The target was the DUF1830 domain-containing protein from Synechococcaceae.

Target sequence: MTTGTCLYRNTSNQIVILRCIGPETFFQEKVVFPFEDWLFRCPPRSRVDIWTHGLTGAEQLDSINAEDLLLPAEVVPPGGG

Starting antibody Fv, with heavy and light chains each numbered sequentially: VH: QVQLKESGPGLVAPSQSLSITCTVSGFSLTSKSVNWVRQPPGKGLEWLGMIRLLGRAFYNSALKSRLSISKDNSKSQVFLKMNSLHTDDTARYYCARIYRRRLDYWGQGTTLTVSS VL: DIQMTQSPASLSASVGETVTITCRASGNISRLVAWYQQKQGKSPQLLVYYASYLEDGVPSRFSGSGSGTQYSLKINSLQPEDFGSYYCQHNYDPPSTFGGGTKLEIK

Modelled complex:
Amino acid sequence: MTTGTCLYRNTSNQIVILRCIGPETFFQEKVVFPFEDWLFRCPPRSRVDIWTHGLTGAEQLDSINAEDLLLPAEVVPPGGG
Amino acid sequence: QVQLKESGPGLVAPSQSLSITCTVSGFSLTSKSVNWVRQPPGKGLEWLGMIRLLGRAFYNSALKSRLSISKDNSKSQVFLKMNSLHTDDTARYYCARIYRRRLDYWGQGTTLTVSS
Amino acid sequence: DIQMTQSPASLSASVGETVTITCRASGNISRLVAWYQQKQGKSPQLLVYYASYLEDGVPSRFSGSGSGTQYSLKINSLQPEDFGSYYCQHNYDPPSTFGGGTKLEIK
């Protein structure tokens, strides 16, 4: 499975839950605090859904194709293993 | 083939409102986002805003109180509205598709003149 | 918002010369810079993205470079068809911004 490195920045003043859903059952979920970046790897054909907590439960704030969050190939993700 | 085409009123008076339509073909507004950019005569490019897949819009901070961007996915149209026009808003207005962090296709632009 | 400071504002050069246009971002933009060429009376056209990747069909005499806050577009062996205006743009996060532009005139 080909993966790329994506960068998401939470541009809101709310905590968001980022859900990356990709081919071959790829799935990641992350809580991203206001105005913080999250650097992550996923298949480029993934969808990144942004959720927030509303008055009556979870609300979807945004949806972004992972290809639109890609970084140049030479960037290595944090936490390197 | 990816194409974008802007259409607007051409001439408007100061203090009135602008409405420009971007009609797209060759891609779906459910899969790609569109940006708005303007260029005053003889001057540089100014980013105005963008609209994402679910309709969340982002705006140039200096202009955000006067701007509204919306879309109709079924008509393949993106709309730019700007209130309280003044002569400094005279410019060529473009819509452009963003893909992987760059504006890869641009419309031809439409000219707006703000004059009494 | 991240601002892009582009220099020079105008530039005159002869055919065959090498020129460099620079952009400085007010914060780290992680190489998320695109460069556009605009010929008089035409829409802008993409040249470079991700700071250094050439768009298909762009001549190899164009090259982009940079990291962090400092970025450059270089045109080697300048040709008559290269005159026009050039703009950098960051696409790090919205709002996006363009540099002020560089008008390139051929002597």

All structures and binding outcomes described here were computed predictions rather than measurements.

With heavy Leu54Phe and light Arg31Tyr in place, the binder was predicted to match its parent, the starting design, and neither edit was kept. In CDR-H2, the phenylalanine preserved the leucine's packing against target Gln60, Asp62 and Ser63 and also reached Leu61. In CDR-L1, the tyrosine traded a salt bridge with target Glu74 for contact with Pro72 and Val75. The edits may have been individually neutral or may have offset each other.

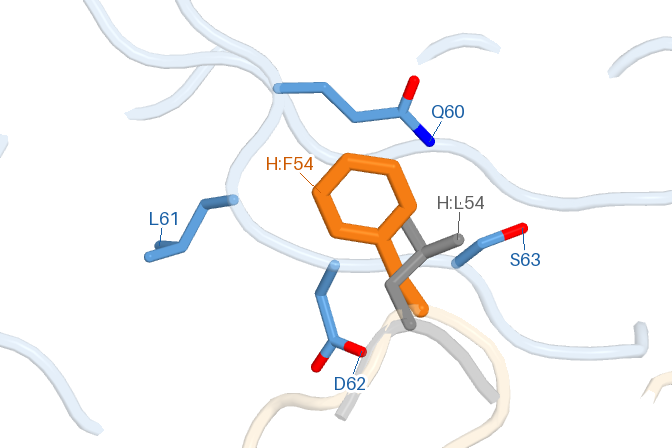
Heavy Leu54Phe, with the old side chain in gray, the new one in orange, and target Gln60, Leu61, Asp62 and Ser63 in blue. Throughout, dashed lines are the polar contacts of just the one model drawn; the text goes by what most predictions agree on, which may be fewer bonds.

The heavy Ile98Phe variant showed improved predicted binding and became the parent. This CDR-H3 isoleucine had only grazed target Asp68, whereas the phenylalanine packed against it. The larger ring probably filled spare room at the interface, outweighing the loss of contact between heavy Arg100 and target Leu70 and of the salt bridge between light Arg31 and target Glu74.

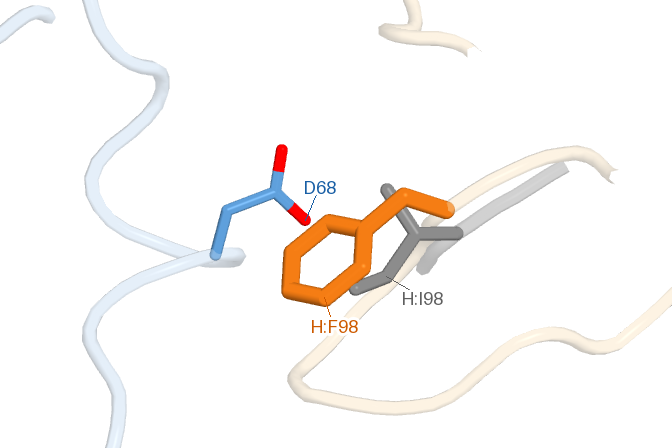
Heavy Ile98Phe beside target Asp68.

The light Tyr53Ile variant's computed affinity was maintained, and the parent stayed unchanged. The CDR-L2 tyrosine had formed a hydrogen bond to the backbone of target Ala73, while the isoleucine made no lasting contact. That bond therefore seemed to contribute little.

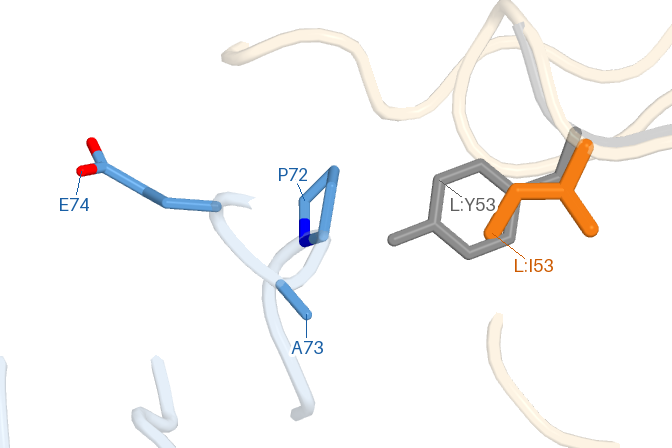
Light Tyr53Ile near target Pro72, Ala73 and Glu74.

Owing to heavy Leu53Tyr, the modelled complex weakened, and the edit was dropped. The CDR-H2 leucine had rested against target Ser63. The tyrosine kept that contact, extended to Ile64 and Asn65, and formed hydrogen bonds with Asn65 and Asp68. These added contacts did not explain the decline, although accommodating a bulky, polar ring may have carried a cost.

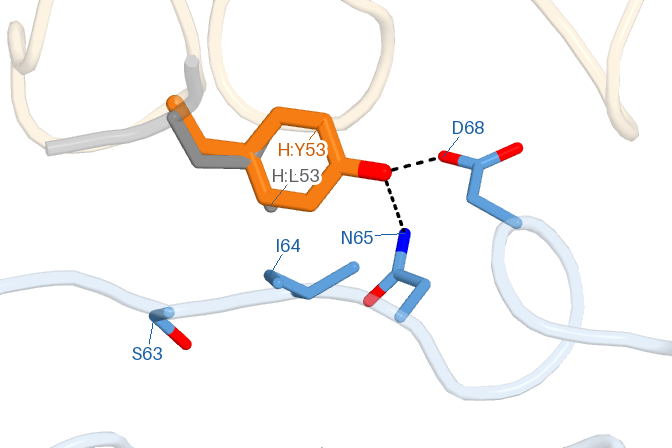
Heavy Leu53Tyr with target Ser63, Ile64, Asn65 and Asp68.

With heavy Leu54Ser and light Leu32Phe in place, the binder was predicted to fall far short of the parent, and both edits were discarded. The serine formed a hydrogen bond to target Asp62 but, of the leucine's packing partners, retained only Ser63. The CDR-L1 phenylalanine added target Leu7 to the existing contact with Leu71. Despite new packing elsewhere, heavy Arg101 lost its hydrogen bonds to the backbone of target Leu69 and Leu70, along with its packing against Leu69. That disruption was a plausible cause, but it could not be assigned to either edit alone.

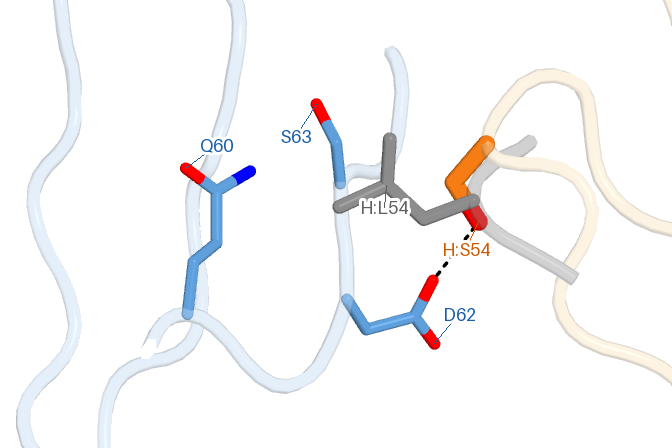
Heavy Leu54Ser beside target Gln60, Asp62 and Ser63.

The heavy Leu53Ile variant showed essentially unchanged predicted binding and was not carried forward. Both isomers lay against target Ser63, suggesting that the branching of the aliphatic side chain mattered little here.

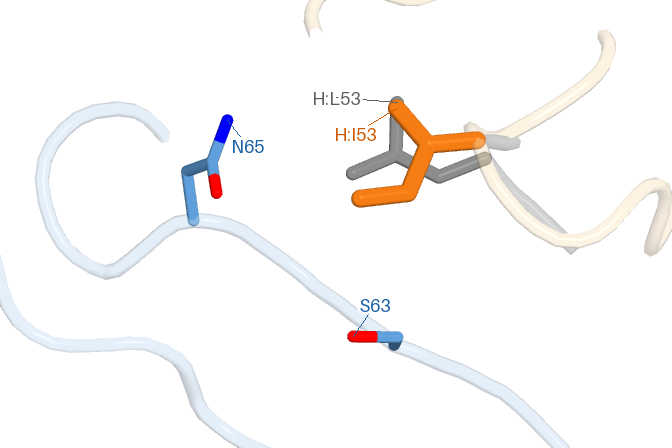
Heavy Leu53Ile near target Ser63 and Asn65.

The heavy Leu53Met variant's expected affinity also held steady, so the leucine stayed. The methionine reached beyond target Ser63 to Ile64 and Asn65. Meanwhile, light Arg31 regained its salt bridge with target Glu74, and heavy Arg52 stopped packing against target Asp62. Methionine covered the same stretch as tyrosine had without the penalty, perhaps because a flexible chain was easier to accommodate.

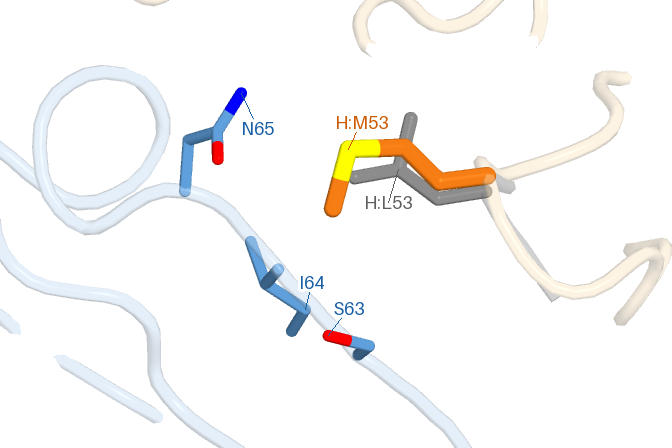
Heavy Leu53Met with target Ser63, Ile64 and Asn65.

As a result of heavy Phe58Asp, the complex was predicted to weaken, and the edit was rejected. The CDR-H2 phenylalanine had only brushed target Thr11 and Asp62, and the aspartate held no stable contact. The binder also shifted. Although heavy Ser33 gained a hydrogen bond to target Asp68, among other new contacts, heavy Arg52 lost its packing against target Ile64, as did heavy Leu54 against target Gln60 and Asp62. A negative charge near the acidic Asp62 may have unsettled the loop.

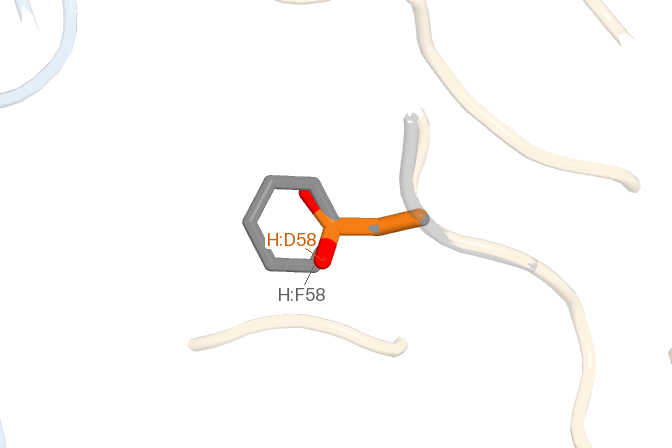
Heavy Phe58Asp, with the parent overlaid on the variant's pose and no target residue near enough to be drawn.

With heavy Arg101Ser in place, the binder was predicted to underperform the parent by a wide margin, so the arginine was retained. From CDR-H3, it had formed hydrogen bonds to the backbone of target Leu7, Asp68, Leu69 and Leu70 and had packed against Leu69. The serine scarcely reached Asp68 and Leu70. Light Tyr50 also lost its hold on target Leu70, and light Asp93 its packing against target Arg9. Arginine can donate hydrogen bonds to several backbone carbonyls at once, a role for which serine was presumably too small.

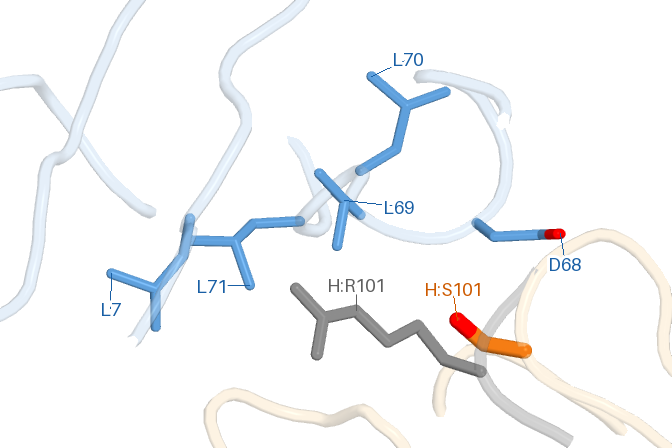
Heavy Arg101Ser with target Leu7, Asp68, Leu69, Leu70 and Leu71.

The variant combining heavy Ser31Asn and heavy Leu54Ile showed improved computed binding and became the parent. In CDR-H1, the asparagine kept the backbone hydrogen bond to target Asn65 and added a side-chain bond to it, a natural pairing for amides. The isoleucine packed against target Gln60, Asp62 and Ser63, as the leucine had. Elsewhere, heavy Leu53 reached target Ile64, and light Arg31 recovered its salt bridge with target Glu74. The new hydrogen bond offered a reasonable explanation, but neither edit was tested alone.

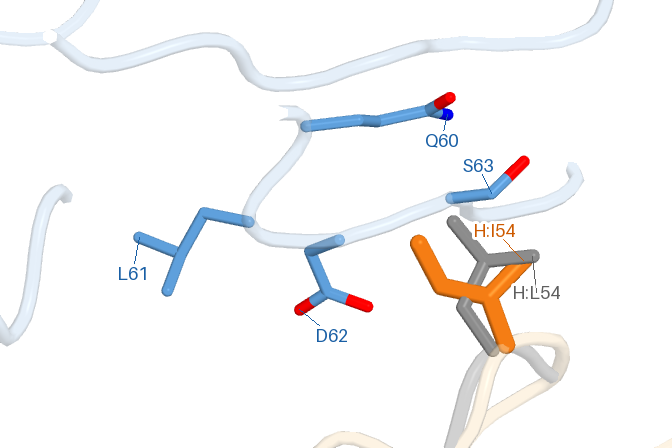
Heavy Leu54Ile beside target Gln60, Leu61, Asp62 and Ser63.

For the variant carrying heavy Phe98Tyr and light Tyr50Ser, predicted affinity was maintained, and neither edit was adopted. The new tyrosine lay against target Asp68 like the phenylalanine before it. The CDR-L2 serine kept contact with target Pro72 but gave up the hydrogen bond to the Leu70 backbone and the packing against Leu70 and Leu71. Either those interactions were dispensable, or the heavy-chain edit or a new contact between light Tyr53 and target Pro72 compensated for them.

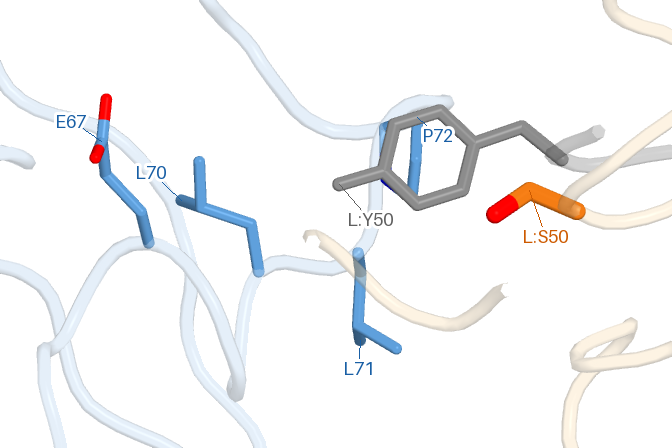
Light Tyr50Ser near target Glu67, Leu70, Leu71 and Pro72.

After light Tyr53Phe, the modelled complex stayed about as strong as before, and the parent stood. Removing the hydroxyl abolished the hydrogen bond to the backbone of target Ala73 and left the ring just touching Glu74. Light Leu32 also lost contact with target Pro72. Like the earlier isoleucine, this edit pointed to a tolerant position.

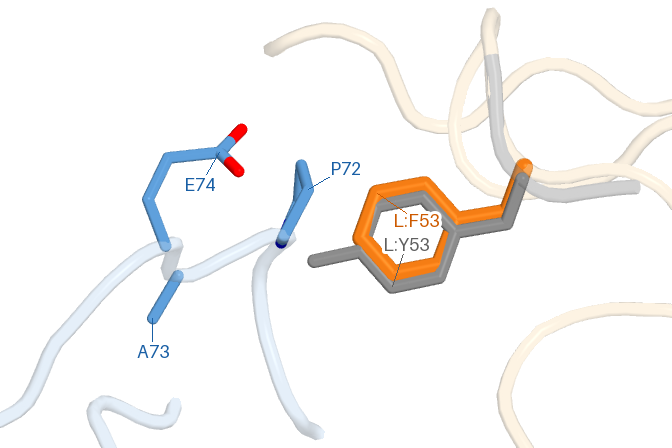
Light Tyr53Phe with target Pro72, Ala73 and Glu74.

With heavy Arg101Leu and light Ser52Ile in place, the binder was expected to bind far more weakly than the parent and was set aside. The leucine packed against target Pro72, but its nonpolar side chain could make none of the arginine's hydrogen bonds. In CDR-L2, the isoleucine lost the serine's marginal contact with target Glu74. Other losses included the side-chain bond from heavy Asn31 to target Asn65 and the light Arg31 salt bridge. Given the result for heavy Arg101Ser, removal of the arginine was the likelier cause.

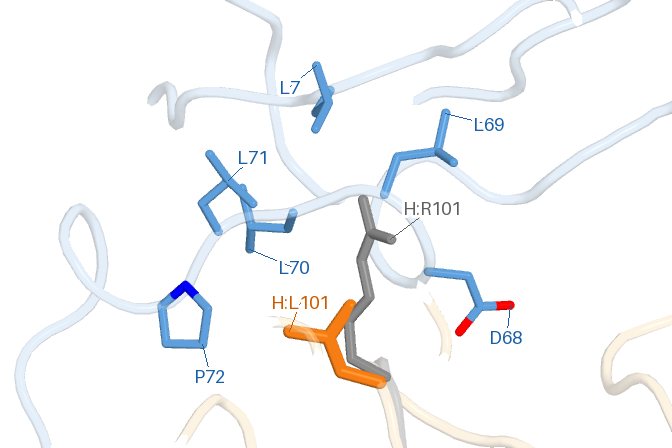
Heavy Arg101Leu with target Leu7 and Asp68 through Pro72.

The variant pairing heavy Thr30Tyr with heavy Arg101Leu showed sharply reduced predicted binding and was likewise discarded. The CDR-H1 threonine had lightly touched target Arg47, while the tyrosine found no consistent partner. The leucine now settled against target Leu71, again without the backbone hydrogen bonds. Despite some gains elsewhere, heavy Tyr99 and Arg100 lost interactions with target Glu67, and heavy Asn31 lost its side-chain bond to target Asn65. A large decline with a different accompanying edit again implicated the missing arginine.

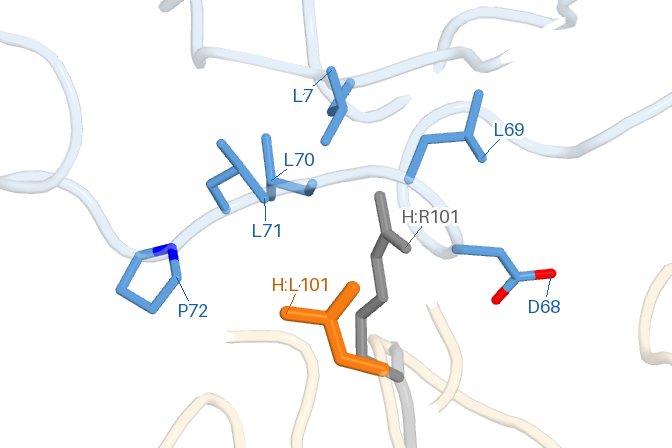
Heavy Arg101Leu beside target Leu7, Asp68, Leu69, Leu70, Leu71 and Pro72.

The light Tyr50Trp variant's computed affinity remained level with that of the parent, which was kept. The tryptophan preserved the hydrogen bond to the backbone of target Leu70 and the packing against Leu70 and Pro72, though not Leu71. Heavy Arg100 gained a salt bridge with target Glu67 as light Arg31 lost its own with target Glu74. One aromatic hydrogen-bond donor apparently served as well as another.

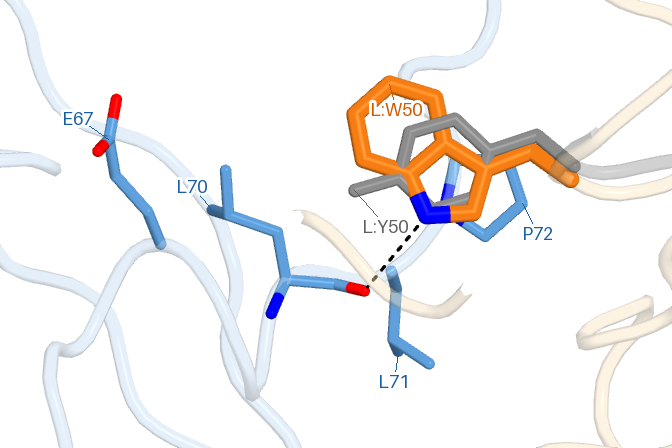
Light Tyr50Trp near target Glu67, Leu70, Leu71 and Pro72.

Owing to heavy Phe58Trp and heavy Arg100Glu together, the modelled complex weakened, and neither edit was kept. Like the phenylalanine, the tryptophan only skimmed target Thr11 and Asp62. The CDR-H3 glutamate retained the backbone hydrogen bond to target Asp68 and the packing against Glu67, but placed its negative charge beside that acidic residue. Heavy Tyr99 also lost its hydrogen bond to target Glu67. Charge repulsion was the more likely cause, although the edits were not separated.

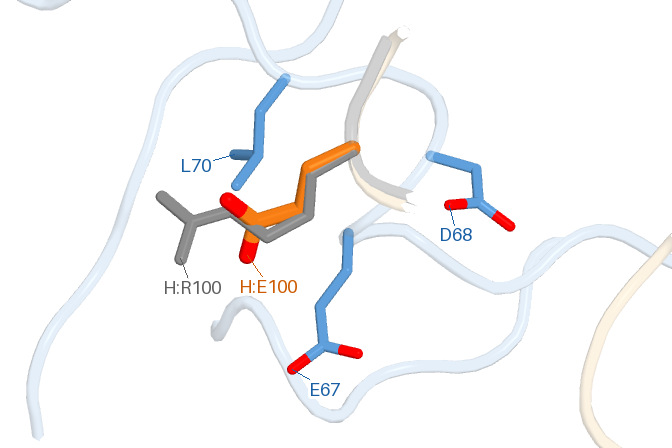
Heavy Arg100Glu with target Glu67, Asp68 and Leu70.

The best design overall carried heavy Ser31Asn, Leu54Ile and Ile98Phe with an unaltered light chain, and it was predicted to bind far better than the starting Fv.

Final sequence: VH: QVQLKESGPGLVAPSQSLSITCTVSGFSLTNKSVNWVRQPPGKGLEWLGMIRLIGRAFYNSALKSRLSISKDNSKSQVFLKMNSLHTDDTARYYCARFYRRRLDYWGQGTTLTVSS VL: DIQMTQSPASLSASVGETVTITCRASGNISRLVAWYQQKQGKSPQLLVYYASYLEDGVPSRFSGSGSGTQYSLKINSLQPEDFGSYYCQHNYDPPSTFGGGTKLEIK

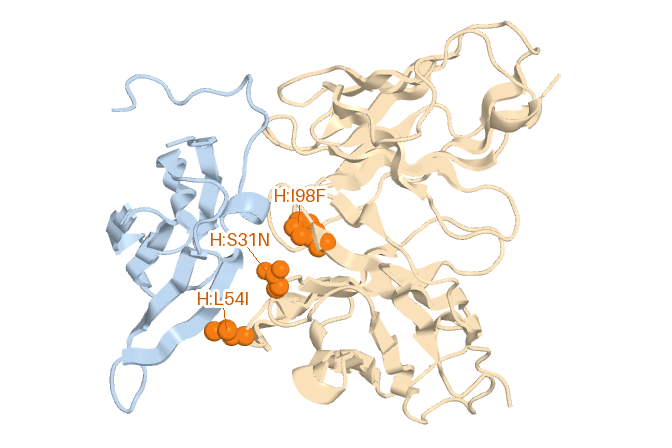
The whole final complex, with the target in pale blue, the binder in pale orange and the side chains that differ from the start as orange spheres.

Taken together, the predictions favored a binder anchored by CDR-H3. The clearest preference was for arginine at heavy 101, bonded to the backbone of target Leu7 and Asp68 through Leu70. Nearby, they favored an aromatic ring at heavy 98 against target Asp68, with heavy Tyr99 and Arg100 facing target Glu67. Along the target strand from Gln60 to Asn65, they favored heavy Asn31 and Ile54 as a pair and accepted leucine, isoleucine or methionine at heavy 53. Salt bridges from heavy Arg52 and Arg56 to target Asp62 and from light Asp93 to target Arg9 also formed part of the interface, as did light Tyr92 against target Leu7 and Asp37, but these positions were never edited. Light positions 50 and 53 tolerated change without benefit.

The predictions disfavored serine or leucine at heavy 101, acidic side chains at heavy 58 and probably heavy 100, tyrosine at heavy 53, and the combination of heavy Leu54Ser with light Leu32Phe. Extra contacts alone did not reliably improve predicted binding, and every variant that lost hydrogen bonds between heavy Arg101 and the target backbone fared far worse.